The target is a carboxymuconolactone decarboxylase from Actinomycetota, possibly just one domain of it. The site in question is mostly helical, mixing hydrophobic side chains with glutamates, and includes an arginine-rich loop near the N-terminus.

Target sequence: MRSSRRRLSFGTQPTKGATMAASADTPVLDLLSSMTAESVVVSGLDPQSLMVARIAALVATDAPAISYVLNLEAAVEAGIDATQVQGVLTAVAPIVGTVRVASALGKIADALEIELEIAELQAQSEE

The binder is a nanobody, which starts without a reliable pose on the target.

Starting sequence: EVQLVESGGGQVETGGSLRLSCQASGSVHAIIGMAWFRQRPGKEREFVATINLIVGGTTYGSSVKGRFTISRDNAKSTVYLQMNSLKPEDTAVYYCYAKMFGQESWGQGTQVTVSS

This is the structural model for those sequences.
């Protein structure tokens, strides 16, 4: 009987360097990353203003759902709450129009549903 | 860190109603969505209902759609699950769930028992 369930784990979750390996032959991604970093510095915007501007641009360009997920995570880190995100959508609606706002709402809703499905699957594998 | 406390569970007859509450405390500004899951006896935990706190939409599991309603209060730190037309198959421990940036939080669960 195998009762030695050490909880083992050497106990640390490794922080992967997979992103470093993924950038080895990616000149386009390297350029975009450099532009993104330079844009932060040159813009001179405080973090909340920067994320408000980027959320507005995502709506205007009809960005894919993954871009909403990643940028909303950054926005929350900058201190933007759900009311402020709704405020951005409301503020840009006269400029970008109802179709782009409706698309943004759908993509934000889809992102949360994907996370709930992952949570359900993780709960199943845990017990 | 967010802590979730469920309440409102108990025993009710088939066809009856209960209202569950989940109060969030701590870093509640970081919550992007809240949900209810349940674990029926001998089954795996399953999705019941969710509310997106950014865009306000709600979604329901197919077995509860039309009978259960998720809602939130104006203070936005408490979420409710109104459960109507209860059936014995709804007997489960009901868990509140909150999703934040990079993190999630689960409540301790509240028992709902529907007697025939």

Every structure and outcome here is a computed estimate, and nothing has been measured. Numbering is sequential along each chain, with no antibody scheme. Swaps are always in the binder, and each mutant is built on and compared with the parent, the best design so far.

Q: Would A30S in CDR1, where the alanine has no dependable contacts, change how the binder holds the target?

A: No, predicted binding is essentially the same, and the parent stays. The added hydroxyl brings no settled pose.

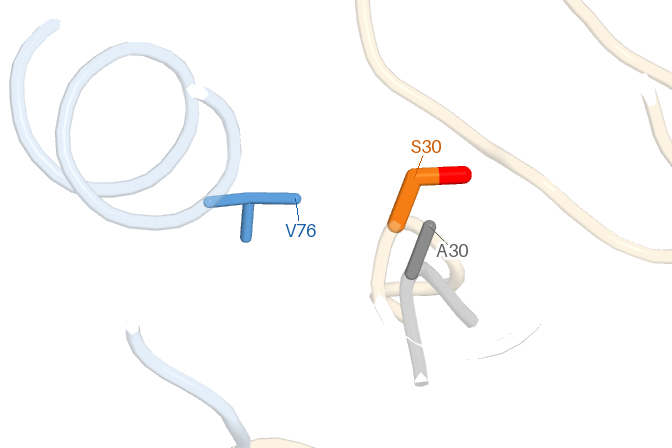
A30S near target V76, with the old side chain gray, the new one orange and target residues blue. Dashes in these pictures mark polar contacts in a single prediction; the text counts only contacts that most of the models share.

Q: Would I regret ordering I54M in CDR2 with F101R in CDR3, neither of which has known contacts to lose?

A: Probably, since predicted binding gets worse, so both are dropped. One swap adds flexibility and the other a charge, but the pose remains too uncertain to blame either.

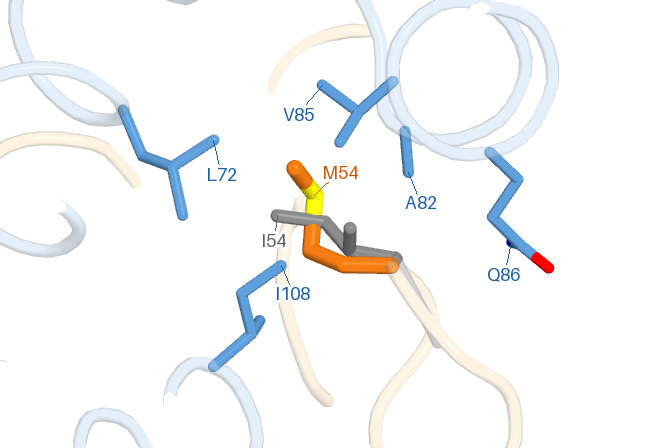
I54M with target L72, A82, V85, Q86 and I108.

Q: How does A30W with G33R, replacing small CDR1 residues of unknown contacts, compare with the parent?

A: It is expected to underperform and is set aside. The pose is still unresolved. Two large side chains might crowd the loop, though no contacts show this.

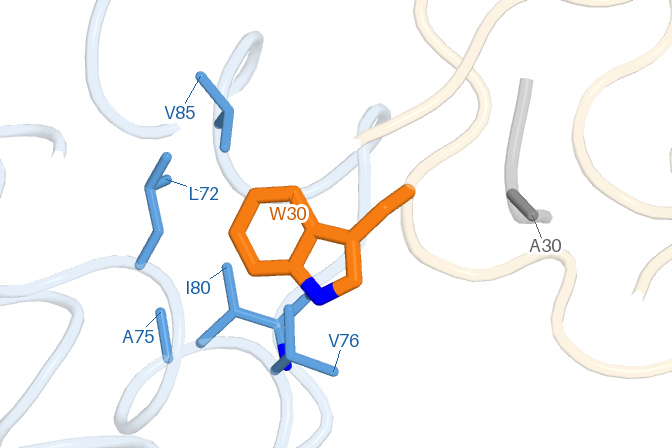
A30W with target L72, A75, V76, I80 and V85.

Q: Would H29N in CDR1 with F101M in CDR3, where neither old residue has an established partner, alter binding?

A: Yes, it is predicted to strengthen, and this mutant becomes the parent. A credible pose appears, with binder N29 grazing target D81 and A82, and binder M101 resting on target V76. Flexible methionine may fit there better than a rigid ring, but the two swaps cannot be separated.

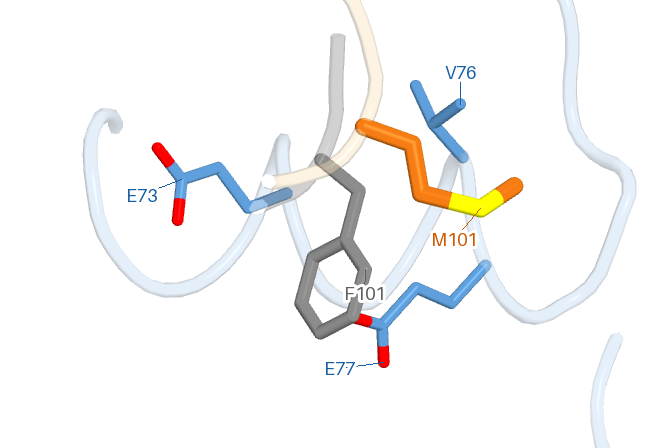
F101M with target E73, V76 and E77.

Q: Binder T59 in CDR2 hydrogen-bonds to target E113, and binder M101 lies against target V76. Is T59K with M101V an order I'd regret?

A: Not really, as predicted binding is about unchanged, and the parent stays. The lysine forms a salt bridge with target E113, the valine meets target L72, E73 and V76, and binder W106 gains target A123. These extra contacts bring no evident advantage.

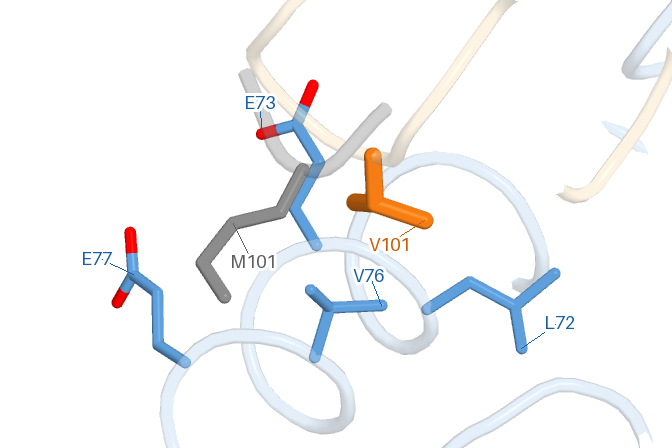
M101V with target L72, E73, V76 and E77.

Q: In CDR2, binder T50 rests on target L116, and binder V55 on target L105, I108 and A109. How does T50N with V55T measure up?

A: It is predicted to bind more weakly and is discarded. The pose becomes unreliable. Both swaps add polarity beside hydrophobic residues, but this pair alone cannot show which matters.

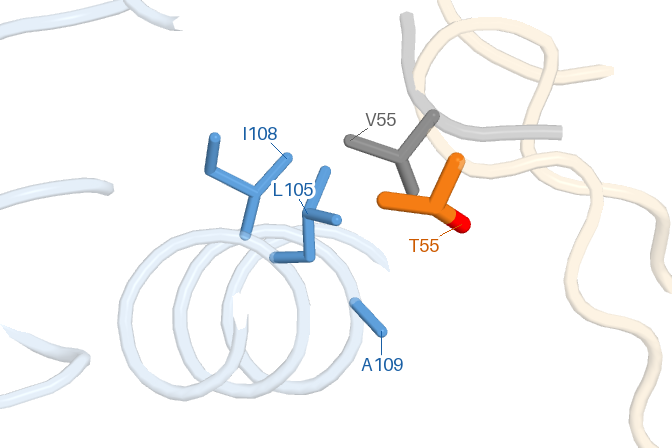
V55T with target L105, I108 and A109.

Q: In CDR1, binder A30 has no consistent partner and binder G33 only brushes target L112. Would A30F with G33V make a difference?

A: Yes, predicted binding is far weaker, so neither is kept. No dependable pose survives, perhaps because the loop lacks room for one or both larger side chains.

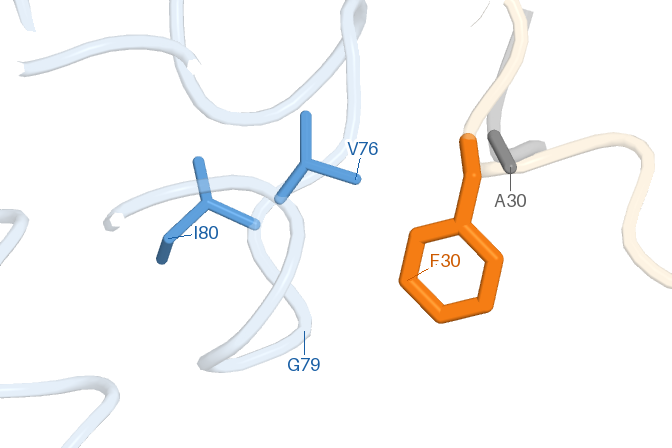
A30F with target V76, G79 and I80.

Q: Binder Y97, at the base of CDR3, lies against target L116 and A119. Would I be sorry to order Y97R?

A: Probably, because computed binding is far worse, and the tyrosine stays. The mutant has no trustworthy pose. Arginine likely puts a charge where the hydrophobic helix face is better covered by a ring, even with target E115 nearby.

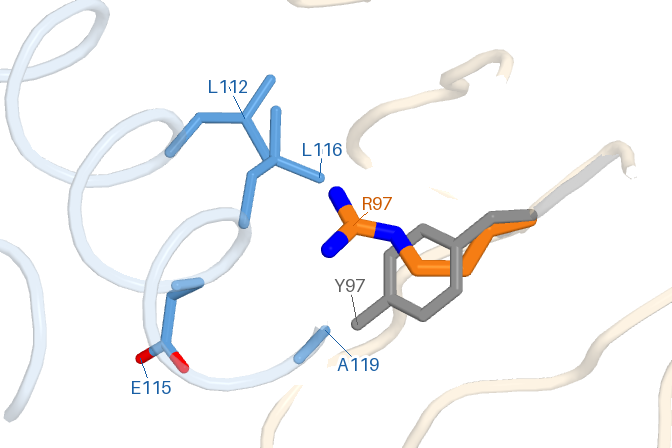
Y97R laid onto the parent's pose, with target L112, E115, L116 and A119.

Q: Binder N29 grazes target D81 and A82, while binder K99 in CDR3 contacts target L112 and forms a salt bridge with target E115. How does N29H with K99D compare?

A: It is predicted to outperform the parent by a wide margin and replaces it. The restored histidine lightly touches target G79, D81 and A82. The aspartate still contacts target L112 and E115, now with like charges close together.

Elsewhere, the backbone of binder L53 gains a hydrogen bond to target Q86, and binder M101 gains target V69 and E73. A shorter residue 99 might let the loops seat well enough to outweigh the repulsion, though neither swap is tested alone.

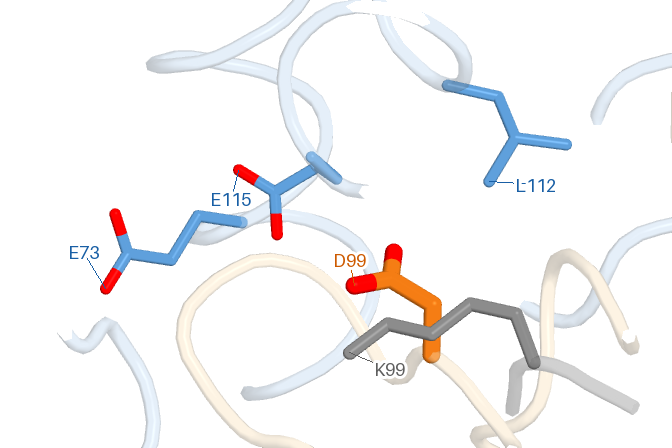
K99D with target E73, L112 and E115.

Q: Binder L53 in CDR2 hydrogen-bonds to target Q86 through its backbone. Would L53F leave binding any different?

A: Yes, it is predicted to be stronger, and F53 is carried forward. The backbone bond persists, and binder V55 gains contact with target A109. The ring has no clear packing partner, so it may act indirectly by shaping the loop.

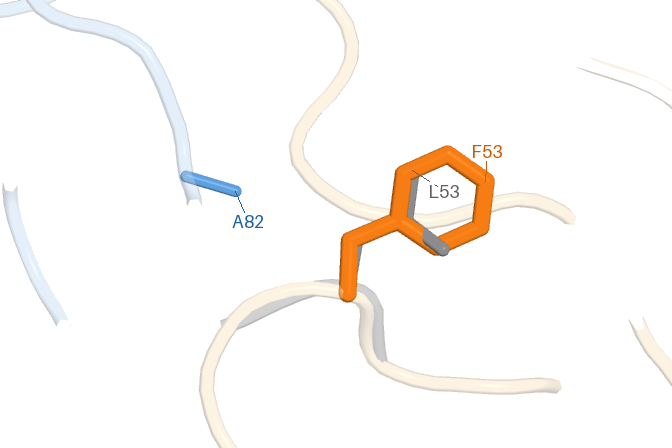
L53F near target A82.

Q: Binder I54 nestles among target L72, A82, V85 and I108, with a backbone bond to target Q86. Binder S105 in CDR3 skims target S3. Would I regret I54R with S105F?

A: Probably, as predicted binding falls steeply, and the pair is dropped. The pose is no longer credible. Burying arginine in a hydrophobic pocket is a plausible cause, although the phenylalanine may contribute.

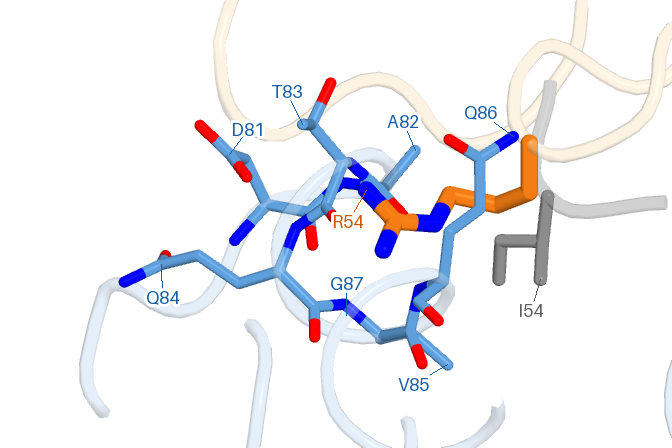
I54R laid onto the parent's pose, with target residues D81 through G87.

Q: Binder G102 in CDR3 makes backbone hydrogen bonds with target R6 and E115. How does G102K stand against the parent?

A: It is expected to roughly match the parent, which stays. The lysine keeps the bond to target E115 and adds a salt bridge to target E73, but the bond to target R6 disappears. Gain and loss may cancel.

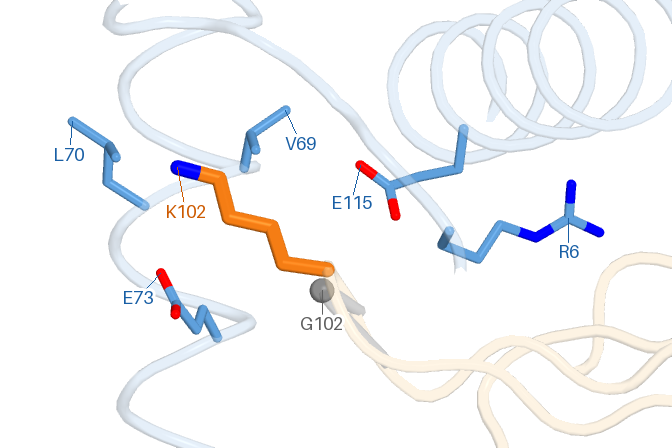
G102K with target R6, V69, L70, E73 and E115.

Q: Would I54Q alone, at the isoleucine lodged among target L72, A82, V85 and I108, affect binding?

A: Yes, modelled binding is far weaker, so isoleucine stays. Glutamine keeps target A82, I108 and the backbone bond to Q86, but loses target L72 and V85. Binder G102 also loses its bond to target E115. A polar amide seems a poor substitute for a branched hydrocarbon in this pocket.

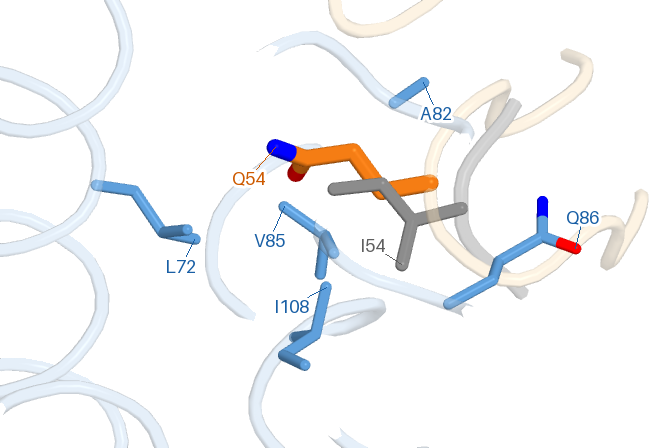
I54Q with target L72, A82, V85, Q86 and I108.

Q: Binder I54 fills that same pocket, and binder M101 stretches across target V69, L72, E73, V76 and E115. Is I54N with M101K something I'd regret?

A: Probably, since predicted binding is much worse, and both are rejected. No reliable pose remains. Two hydrophobic anchors turn polar together, and the glutamine result suggests that the change at 54 could be enough.

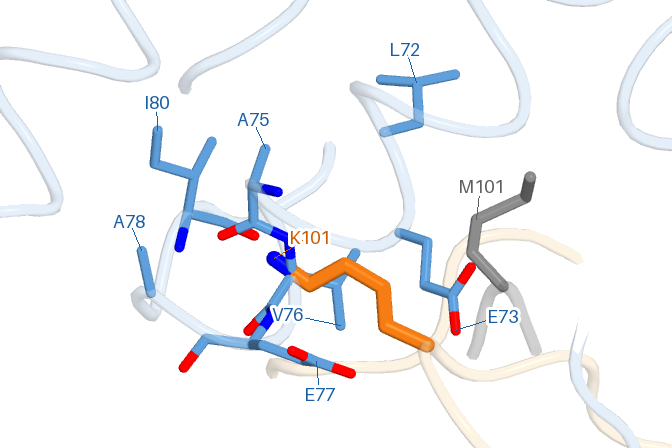
M101K laid onto the parent's pose, with target L72, E73, V76 and their neighbours.

Q: Binder G33 makes only glancing contact with target L112. How does G33V fare by itself?

A: It is predicted to fall far short of the parent, and glycine stays. The pose dissolves, so this swap could also account for the earlier result with A30F. The position probably needs glycine's small size or backbone freedom.

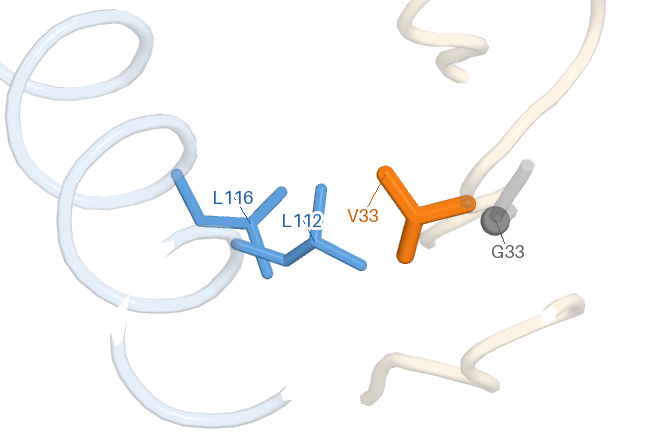
G33V with target L112 and L116.

Q: Binder V55 sits against target L105, I108 and A109. Would V55T on its own change binding?

A: Yes, predicted binding is stronger, and this mutant becomes the parent. Threonine, similar in shape to valine, keeps target L105 and I108 but loses A109, so the contacts do not explain the gain. The result casts suspicion on T50N in the earlier pairing, although that had a different parent.

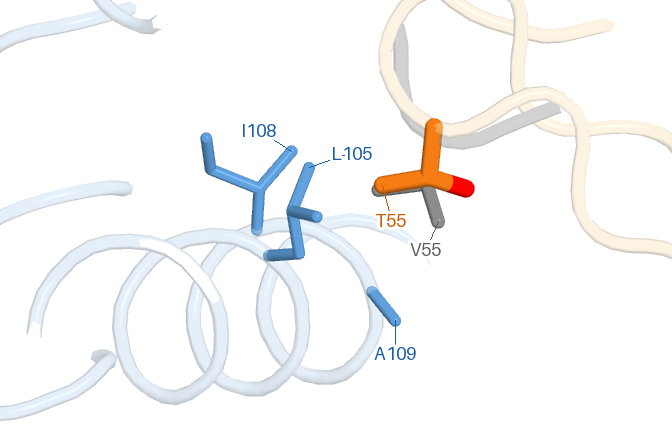
V55T with target L105, I108 and A109.

Q: Binder M101 spans target V69, L72, E73, V76 and E115. Would I regret ordering M101L?

A: Probably, because computed binding worsens, and methionine is retained. Leucine loses target V69 and V76. Binder I54 also loses target L72, while binder H29 presses closer to target G79. Methionine's unbranched reach seems to suit this pose. Valine held level only alongside T59K, in a parent where methionine touched less.

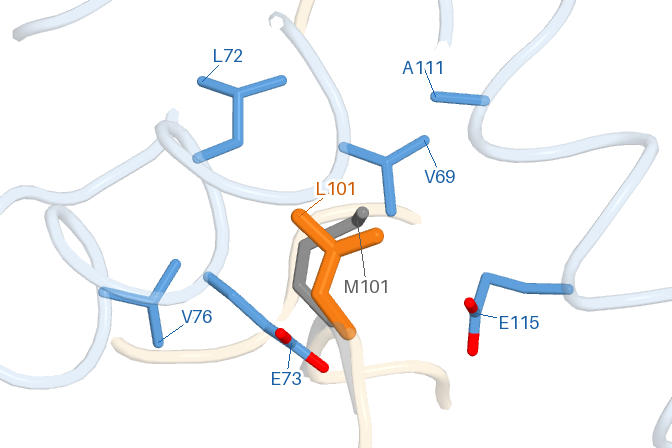
M101L with target V69, L72, E73, V76, A111 and E115.

Q: Binder Y97 covers target L116 and A119. How does Y97F compare with the parent?

A: It is expected to bind about equally well, and the parent stays. Phenylalanine covers the same target residues. Together with the arginine result, this suggests that the ring matters and the hydroxyl is dispensable.

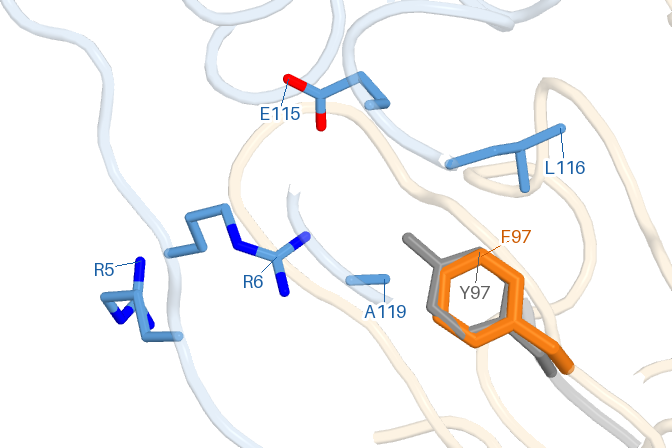
Y97F with target R5, R6, E115, L116 and A119.

The best design overall carries L53F, V55T, K99D and F101M, with position 29 back at histidine. It has a confidently modelled interface and is predicted to bind far better than the start.

Final sequence: EVQLVESGGGQVETGGSLRLSCQASGSVHAIIGMAWFRQRPGKEREFVATINFITGGTTYGSSVKGRFTISRDNAKSTVYLQMNSLKPEDTAVYYCYADMMGQESWGQGTQVTVSS

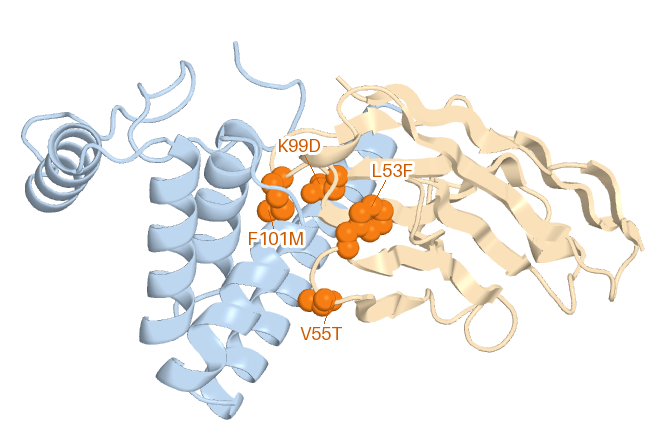
The final complex, with the target pale blue, the binder pale orange and the side chains that differ from the start as orange spheres.

The predictions favor hydrophobic coverage of this target's helices. Binder 54 does best as isoleucine among target L72, A82, V85 and I108, binder 101 as methionine reaching target V69 and V76, and binder 97 as an aromatic ring on target L116 and A119. They also favor phenylalanine at binder 53, threonine at 55 and, with less certain credit, aspartate at 99.

Around this core, the backbones of binder 53 and 54 bond to target Q86, and that of binder 102 to target E115. Binder T59 bonds to target E113, and binder E104 pairs with target R6. The framework contributes too, with binder F37 on target L116 and E120, and binder Q39, R45 and F47 making hydrogen bonds along target E120, Q124 and E127.

The predictions argue against polar or charged side chains at binder 54, arginine at 97, leucine at 101 and added bulk at 33. Mutants with new salt bridges to the target's glutamates only match their parents, so the predictions favor preserving close fit over adding charge pairs.